Redesigning a nanobody against a HicB-like antitoxin

The starting design was a 125-residue nanobody that sat against its target using its CDR2 and CDR3 loops. That target was a Hyphomicrobiales protein containing a HicB-like antitoxin domain. Every structure and outcome here reflects a computer prediction of the interface, and none was measured in a lab.

Target sequence: MFRYYAIVRKDEGSAFGIEFPDFPCVFSAADEEKDIVAKAIEALQLYFEDVDKYPQPTSYDTLVSRTEIKQSLAEGAFLISVPLIVNDTEVVRANVTFERGLLNAIDNAAKTRGLSRSAFLANAAKHEIET

Starting nanobody: QVQLVESGGGSVQAGGSLRLSCAASGTISGIVSVGWFRQAPGKEREGVAALRPRRGKTYYADSVKGRFTVSLDNAKNTVYLQMNSLKPEDTALYYCAANERYYTDILSPSYYAYWGQGTQVTVSA

CDR3 lay along target residues C25 to F27. The binder's Y102 made backbone hydrogen bonds with C25 and F27, nestled among C25, V26, Y47 and D50, and also hydrogen-bonded to D50. Its neighbors R101 and Y103 rested on the target's F27, while T104 met E42 and A43 on a target helix.

CDR2 brought positive side chains to the acidic end of that helix. The binder's R52 lay against target L46, and its R54 and R55 hydrogen-bonded to the backbone of target D50 and E49, respectively. Salt bridges joined binder R55 to target D52 and binder K57 to target E49. Each variant was made from the best design so far, called the parent.

The first variant changed K to L at position 57 in CDR2. Relative to the parent, it was predicted to be an equivalent binder. Leucine gave up the salt bridge with target E49 but still leaned on that residue, and the binder's R52 and R54 picked up contacts with target D50 and V51. These may have offset the lost charge pair. The parent kept K57.

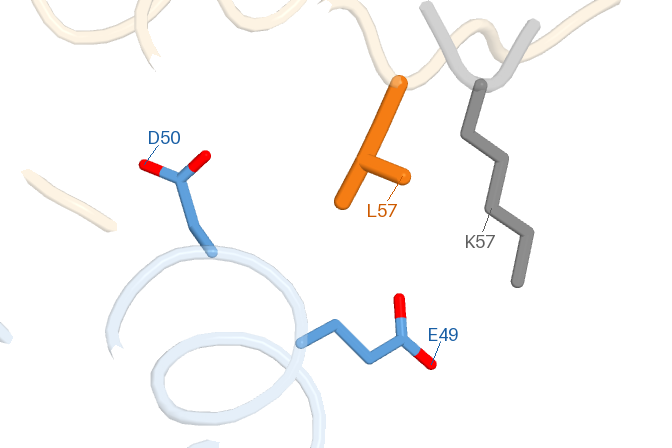
K to L at position 57 beside target E49 and D50, with the old side chain in gray, the new one in orange and target residues in blue. Each close-up shows one of several predicted models, with close polar atoms joined by dashes; some don't hold up in repeat predictions, and the text doesn't count them.

Next came Y to V at position 103 in CDR3, which roughly matched the parent in predicted binding. Tyrosine had rested on target F27, whereas the smaller valine only grazed F27 and L46. An aromatic ring was apparently dispensable here, but with no gain the mutation was set aside.

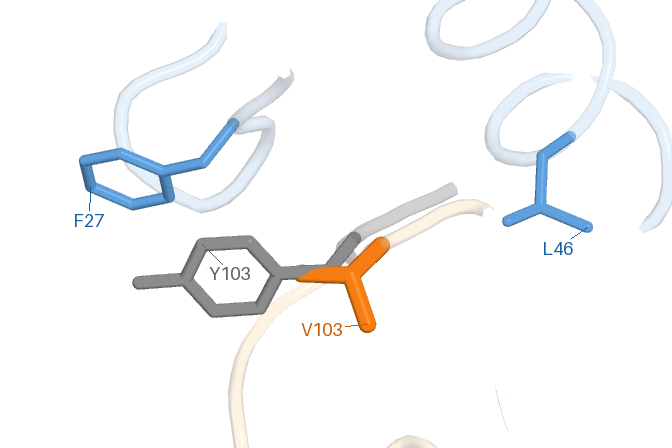
Y to V at position 103, with target F27 and L46.

According to the model, Y to W at position 59 in CDR2 likely had little effect on binding. The tyrosine had only brushed target L46 and E49, and tryptophan found no lasting contact, which suggests a peripheral position. The binder's R52 and R55 gained hydrogen bonds to the backbone of target L46 and D50, without enough benefit to displace the parent.

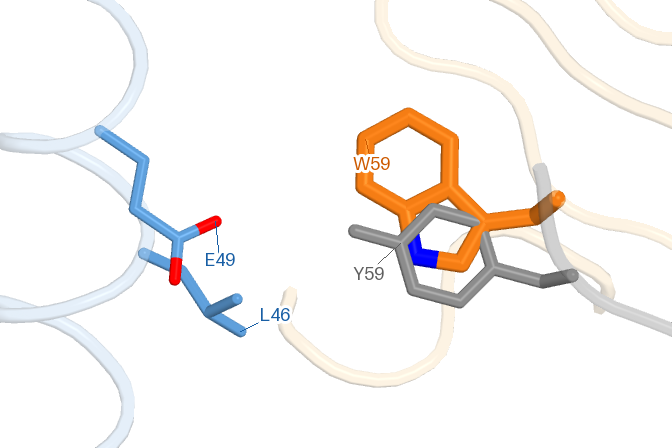
Y to W at position 59, with target L46 and E49.

As for K to S at position 57, predicted binding was essentially unaffected. The short serine lost the salt bridge to target E49 and made no consistent contact in its place. That bridge seemed to contribute little, as is common for charge pairs that compete with water. Lysine stayed.

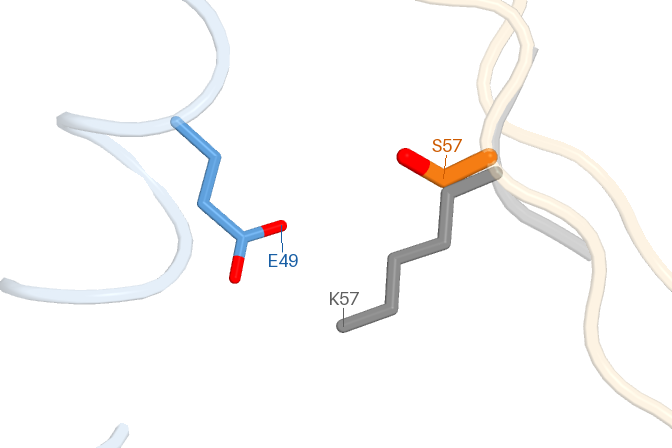
K to S at position 57, with target E49.

It seemed that Y to E at position 103 left computed affinity about where it was. Glutamate lay against target F27 as tyrosine had, presumably through its methylene groups. The binder's R52 also gained a contact with target D50, and R55 a hydrogen bond to the D50 backbone. Even a charged side chain was tolerated, though it was not adopted.

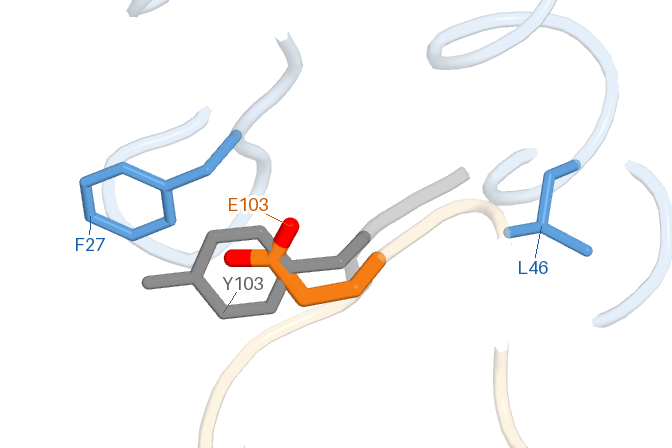
Y to E at position 103, with target F27 and L46.

Compared with the parent, Y to W at position 103 gave a similar binder in the prediction. The larger ring kept the contact with target F27 and extended to S28. Covering more of this surface brought no clear reward, so tyrosine remained.

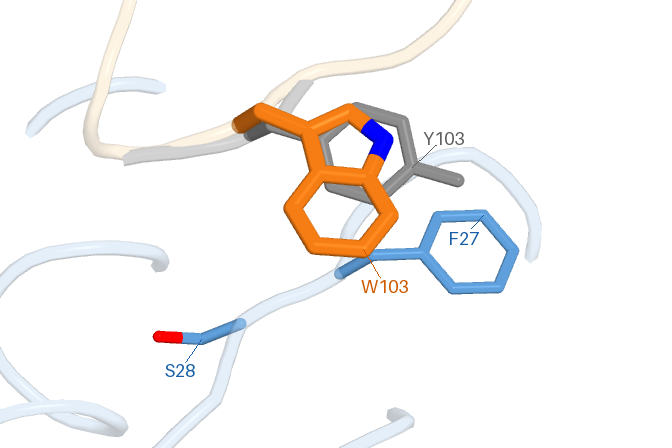
Y to W at position 103, with target F27 and S28.

A variant carrying K to H at position 57 was level with the parent in modelled binding. Histidine sat against target E49 without the salt bridge. Leucine, serine and histidine had now all stood in for lysine at no evident cost, and the starting design was still the parent.

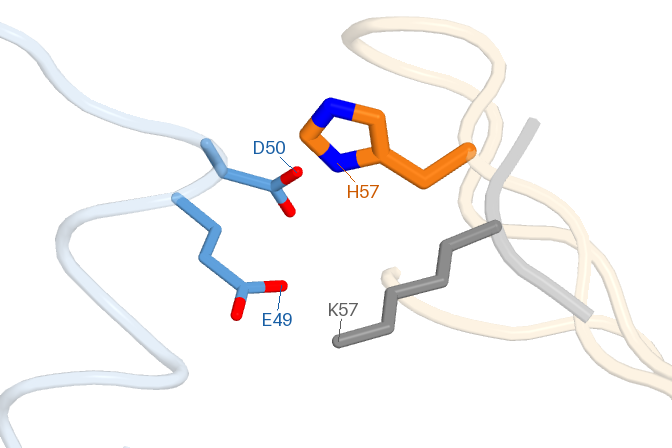
K to H at position 57, with target E49 and D50.

By the model's account, Y to G at position 103 likely diminished binding. Tyrosine had lain on target F27, but the glycine variant could not be placed reliably on the target, so its contacts offer no explanation. Removing the side chain altogether may have made the loop too flexible. The mutation was dropped.

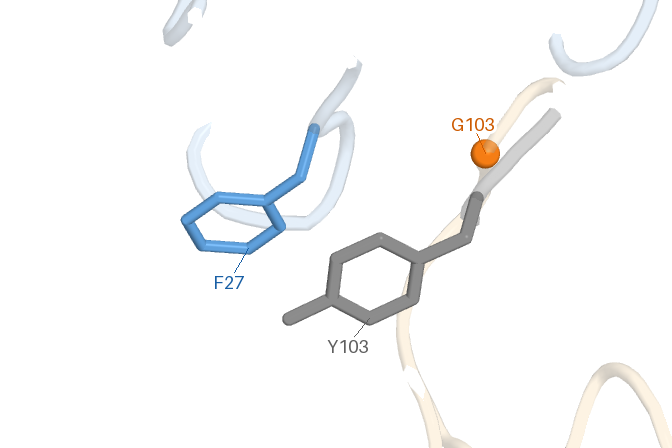
Y to G at position 103, with target F27.

With R to V at position 101 in CDR3, predicted binding improved. Arginine had rested on target F27 alone, while valine touched both C25 and F27, and the binder's Y103 now reached target S28. A compact hydrophobic side chain plausibly suits this nonpolar patch better than a long charged one, and valine's preference for an extended backbone may help the pairing next door. This variant became the parent.

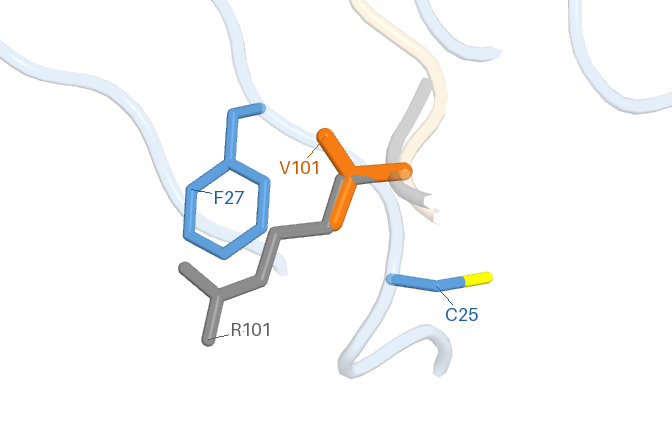
R to V at position 101, with target C25 and F27.

On the new parent, Y to F at position 103 appeared to leave predicted affinity unchanged. Phenylalanine covered target F27 and S28 just as tyrosine did, suggesting that the hydroxyl added little at this position. Y103 was retained.

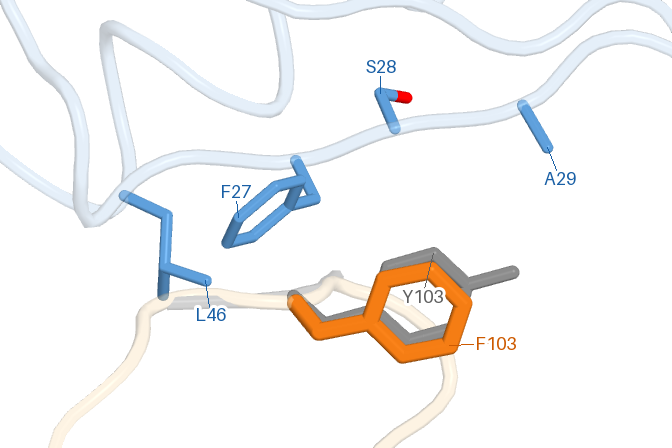
Y to F at position 103, with target F27, S28, A29 and L46.

Relative to the parent, Y to F at position 102 in CDR3 made the nanobody a far poorer predicted binder. Phenylalanine preserved the backbone hydrogen bonds to target C25 and F27 and still sat among C25, V26, Y47 and D50. It lost the hydrogen bond to D50, along with a contact that the parent's tyrosine made with target L46.

The likely cause was the missing hydroxyl. A carboxylate partly covered by a ring has less access to water, and tyrosine can repay that cost with a hydrogen bond where phenylalanine cannot. The parent kept Y102.

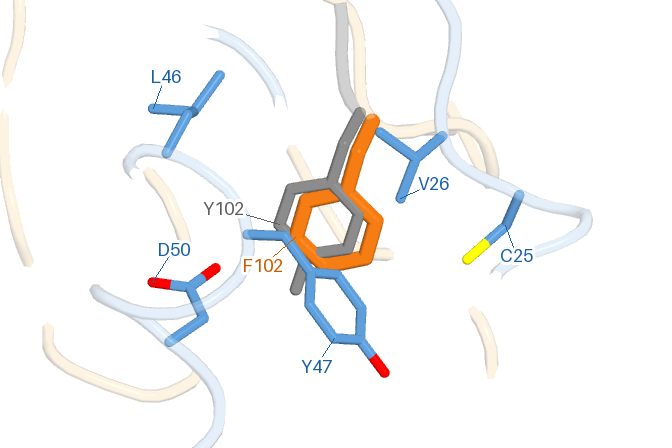
Y to F at position 102, with target C25, V26, L46, Y47 and D50.

The variant with R to K at position 54 in CDR2 performed about as well as the parent in the prediction. Lysine reproduced both arginine's contact with target D50 and its hydrogen bond to that residue's backbone. Either long, positive donor seemed able to do the job, and arginine stayed.

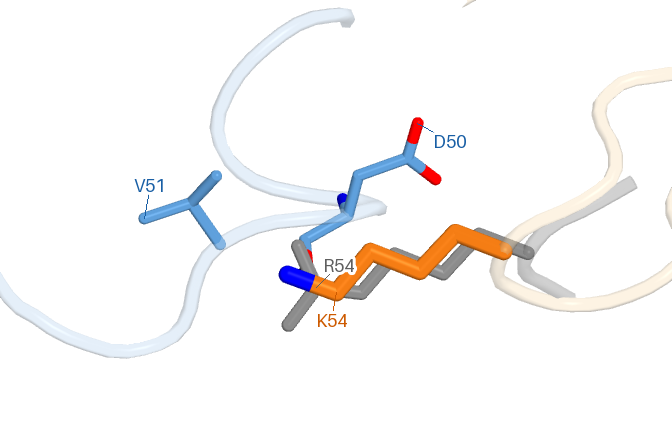
R to K at position 54, with target D50 and V51.

From what the model said, Y to G at position 103, this time alongside V101, likely weakened binding by a large margin. Where tyrosine had covered target F27 and S28, glycine made only glancing contact with F27 and L46. Lost packing is probably not the whole story, since valine at 103 had been tolerated in the starting design with similarly faint contacts. Glycine may instead have loosened the backbone right beside the binder's Y102. It was again discarded.

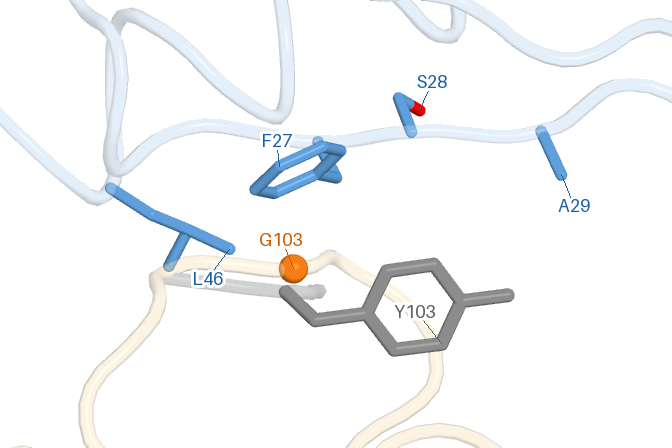
Y to G at position 103, with target F27, S28, A29 and L46.

When it came to T to D at position 104 in CDR3, modelled binding improved. Aspartate kept threonine's contacts with target E42 and A43, and added packing and a hydrogen bond at S28 and a salt bridge with K39. It also put a negative charge close to the target's E42, but the new polar interactions apparently outweighed any repulsion. D104 joined V101 in the parent.

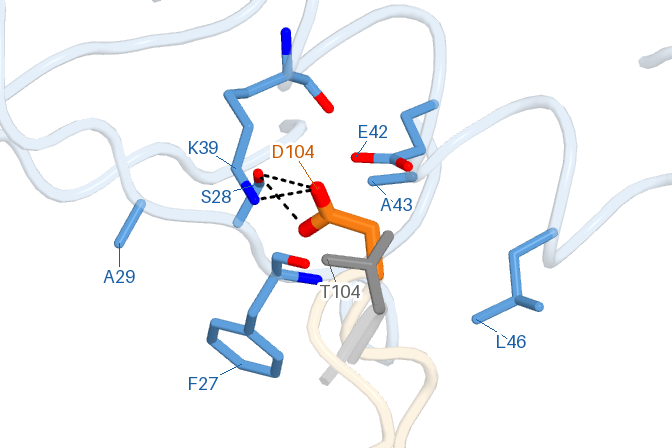
T to D at position 104, with target F27, S28, A29, K39, E42, A43 and L46.

It appeared that D to E at position 105 in CDR3 left expected affinity higher. Aspartate had made no stable contact with the target, whereas glutamate formed a salt bridge with target K39. The charge was the same, so the extra methylene probably supplied the necessary reach, despite also bringing the carboxylate near target E42. E105 was carried forward.

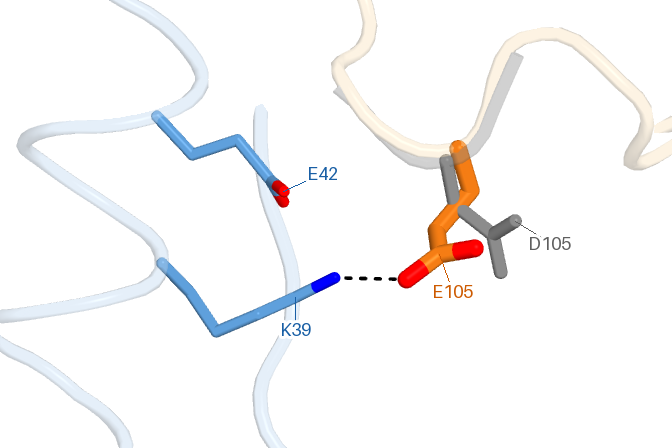
D to E at position 105, with target K39 and E42.

Against this parent, reverting D to T at position 104 gave an equivalent predicted binder. Threonine lost the salt bridge to target K39 but also removed the like charge near E42. It kept the hydrogen bond to target S28 and the contacts with E42 and A43, settled against S28, and added a backbone hydrogen bond with F27. Elsewhere, the binder's R52 lost its hydrogen bond to the backbone of target L46 and its salt bridges with E49 and D50. With E105 already engaging the target's K39, an acid at 104 may have mattered less than before. The parent kept D104.

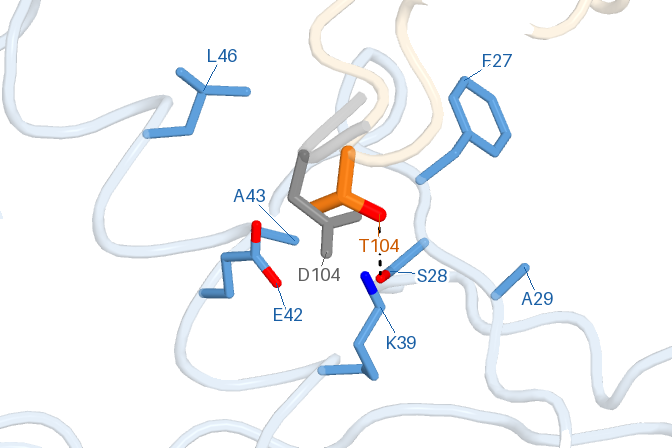
D to T at position 104, with target F27, S28, A29, K39, E42, A43 and L46.

The best design overall carried three mutations, all in CDR3: R to V at position 101, T to D at position 104 and D to E at position 105. It was predicted to bind far better than the starting design, and its interface was modelled with confidence.

Final nanobody: QVQLVESGGGSVQAGGSLRLSCAASGTISGIVSVGWFRQAPGKEREGVAALRPRRGKTYYADSVKGRFTVSLDNAKNTVYLQMNSLKPEDTALYYCAANEVYYDEILSPSYYAYWGQGTQVTVSA

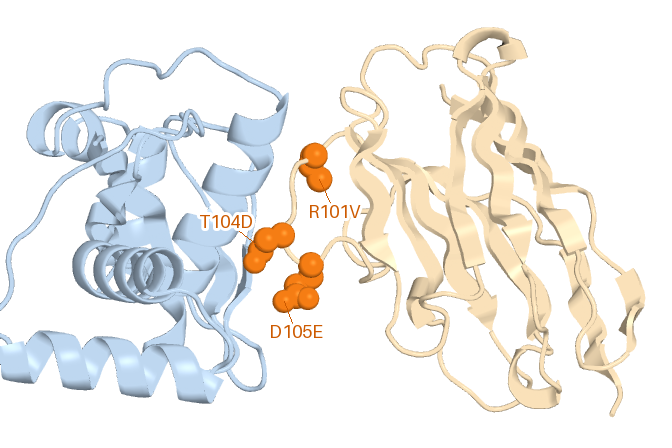
The final complex, with the target in pale blue, the binder in pale orange and the side chains that differ from the start as orange spheres.

For this target, the predictions favor a binder built around tyrosine at position 102, with its backbone paired to target C25 and F27 and its hydroxyl available to D50. Beside it, they prefer compact, hydrophobic valine over arginine at 101, against the target's C25 and F27, the latter also touched by the binder's Y111. They also reward an acid that can reach target K39, even with E42 nearby. Glutamate serves at 105, and once it is present, either aspartate or threonine suits 104.

In CDR2, the favored design presents R52, R54 and R55 to the target's acidic E49, D50 and D52, although the only substitution tried among those three was lysine at 54, which was tolerated. Positions 57 and 59 look permissive, and 103 accepts aromatic, branched or acidic side chains. The changes the predictions argue against are glycine at 103 and removing the tyrosine hydroxyl at 102.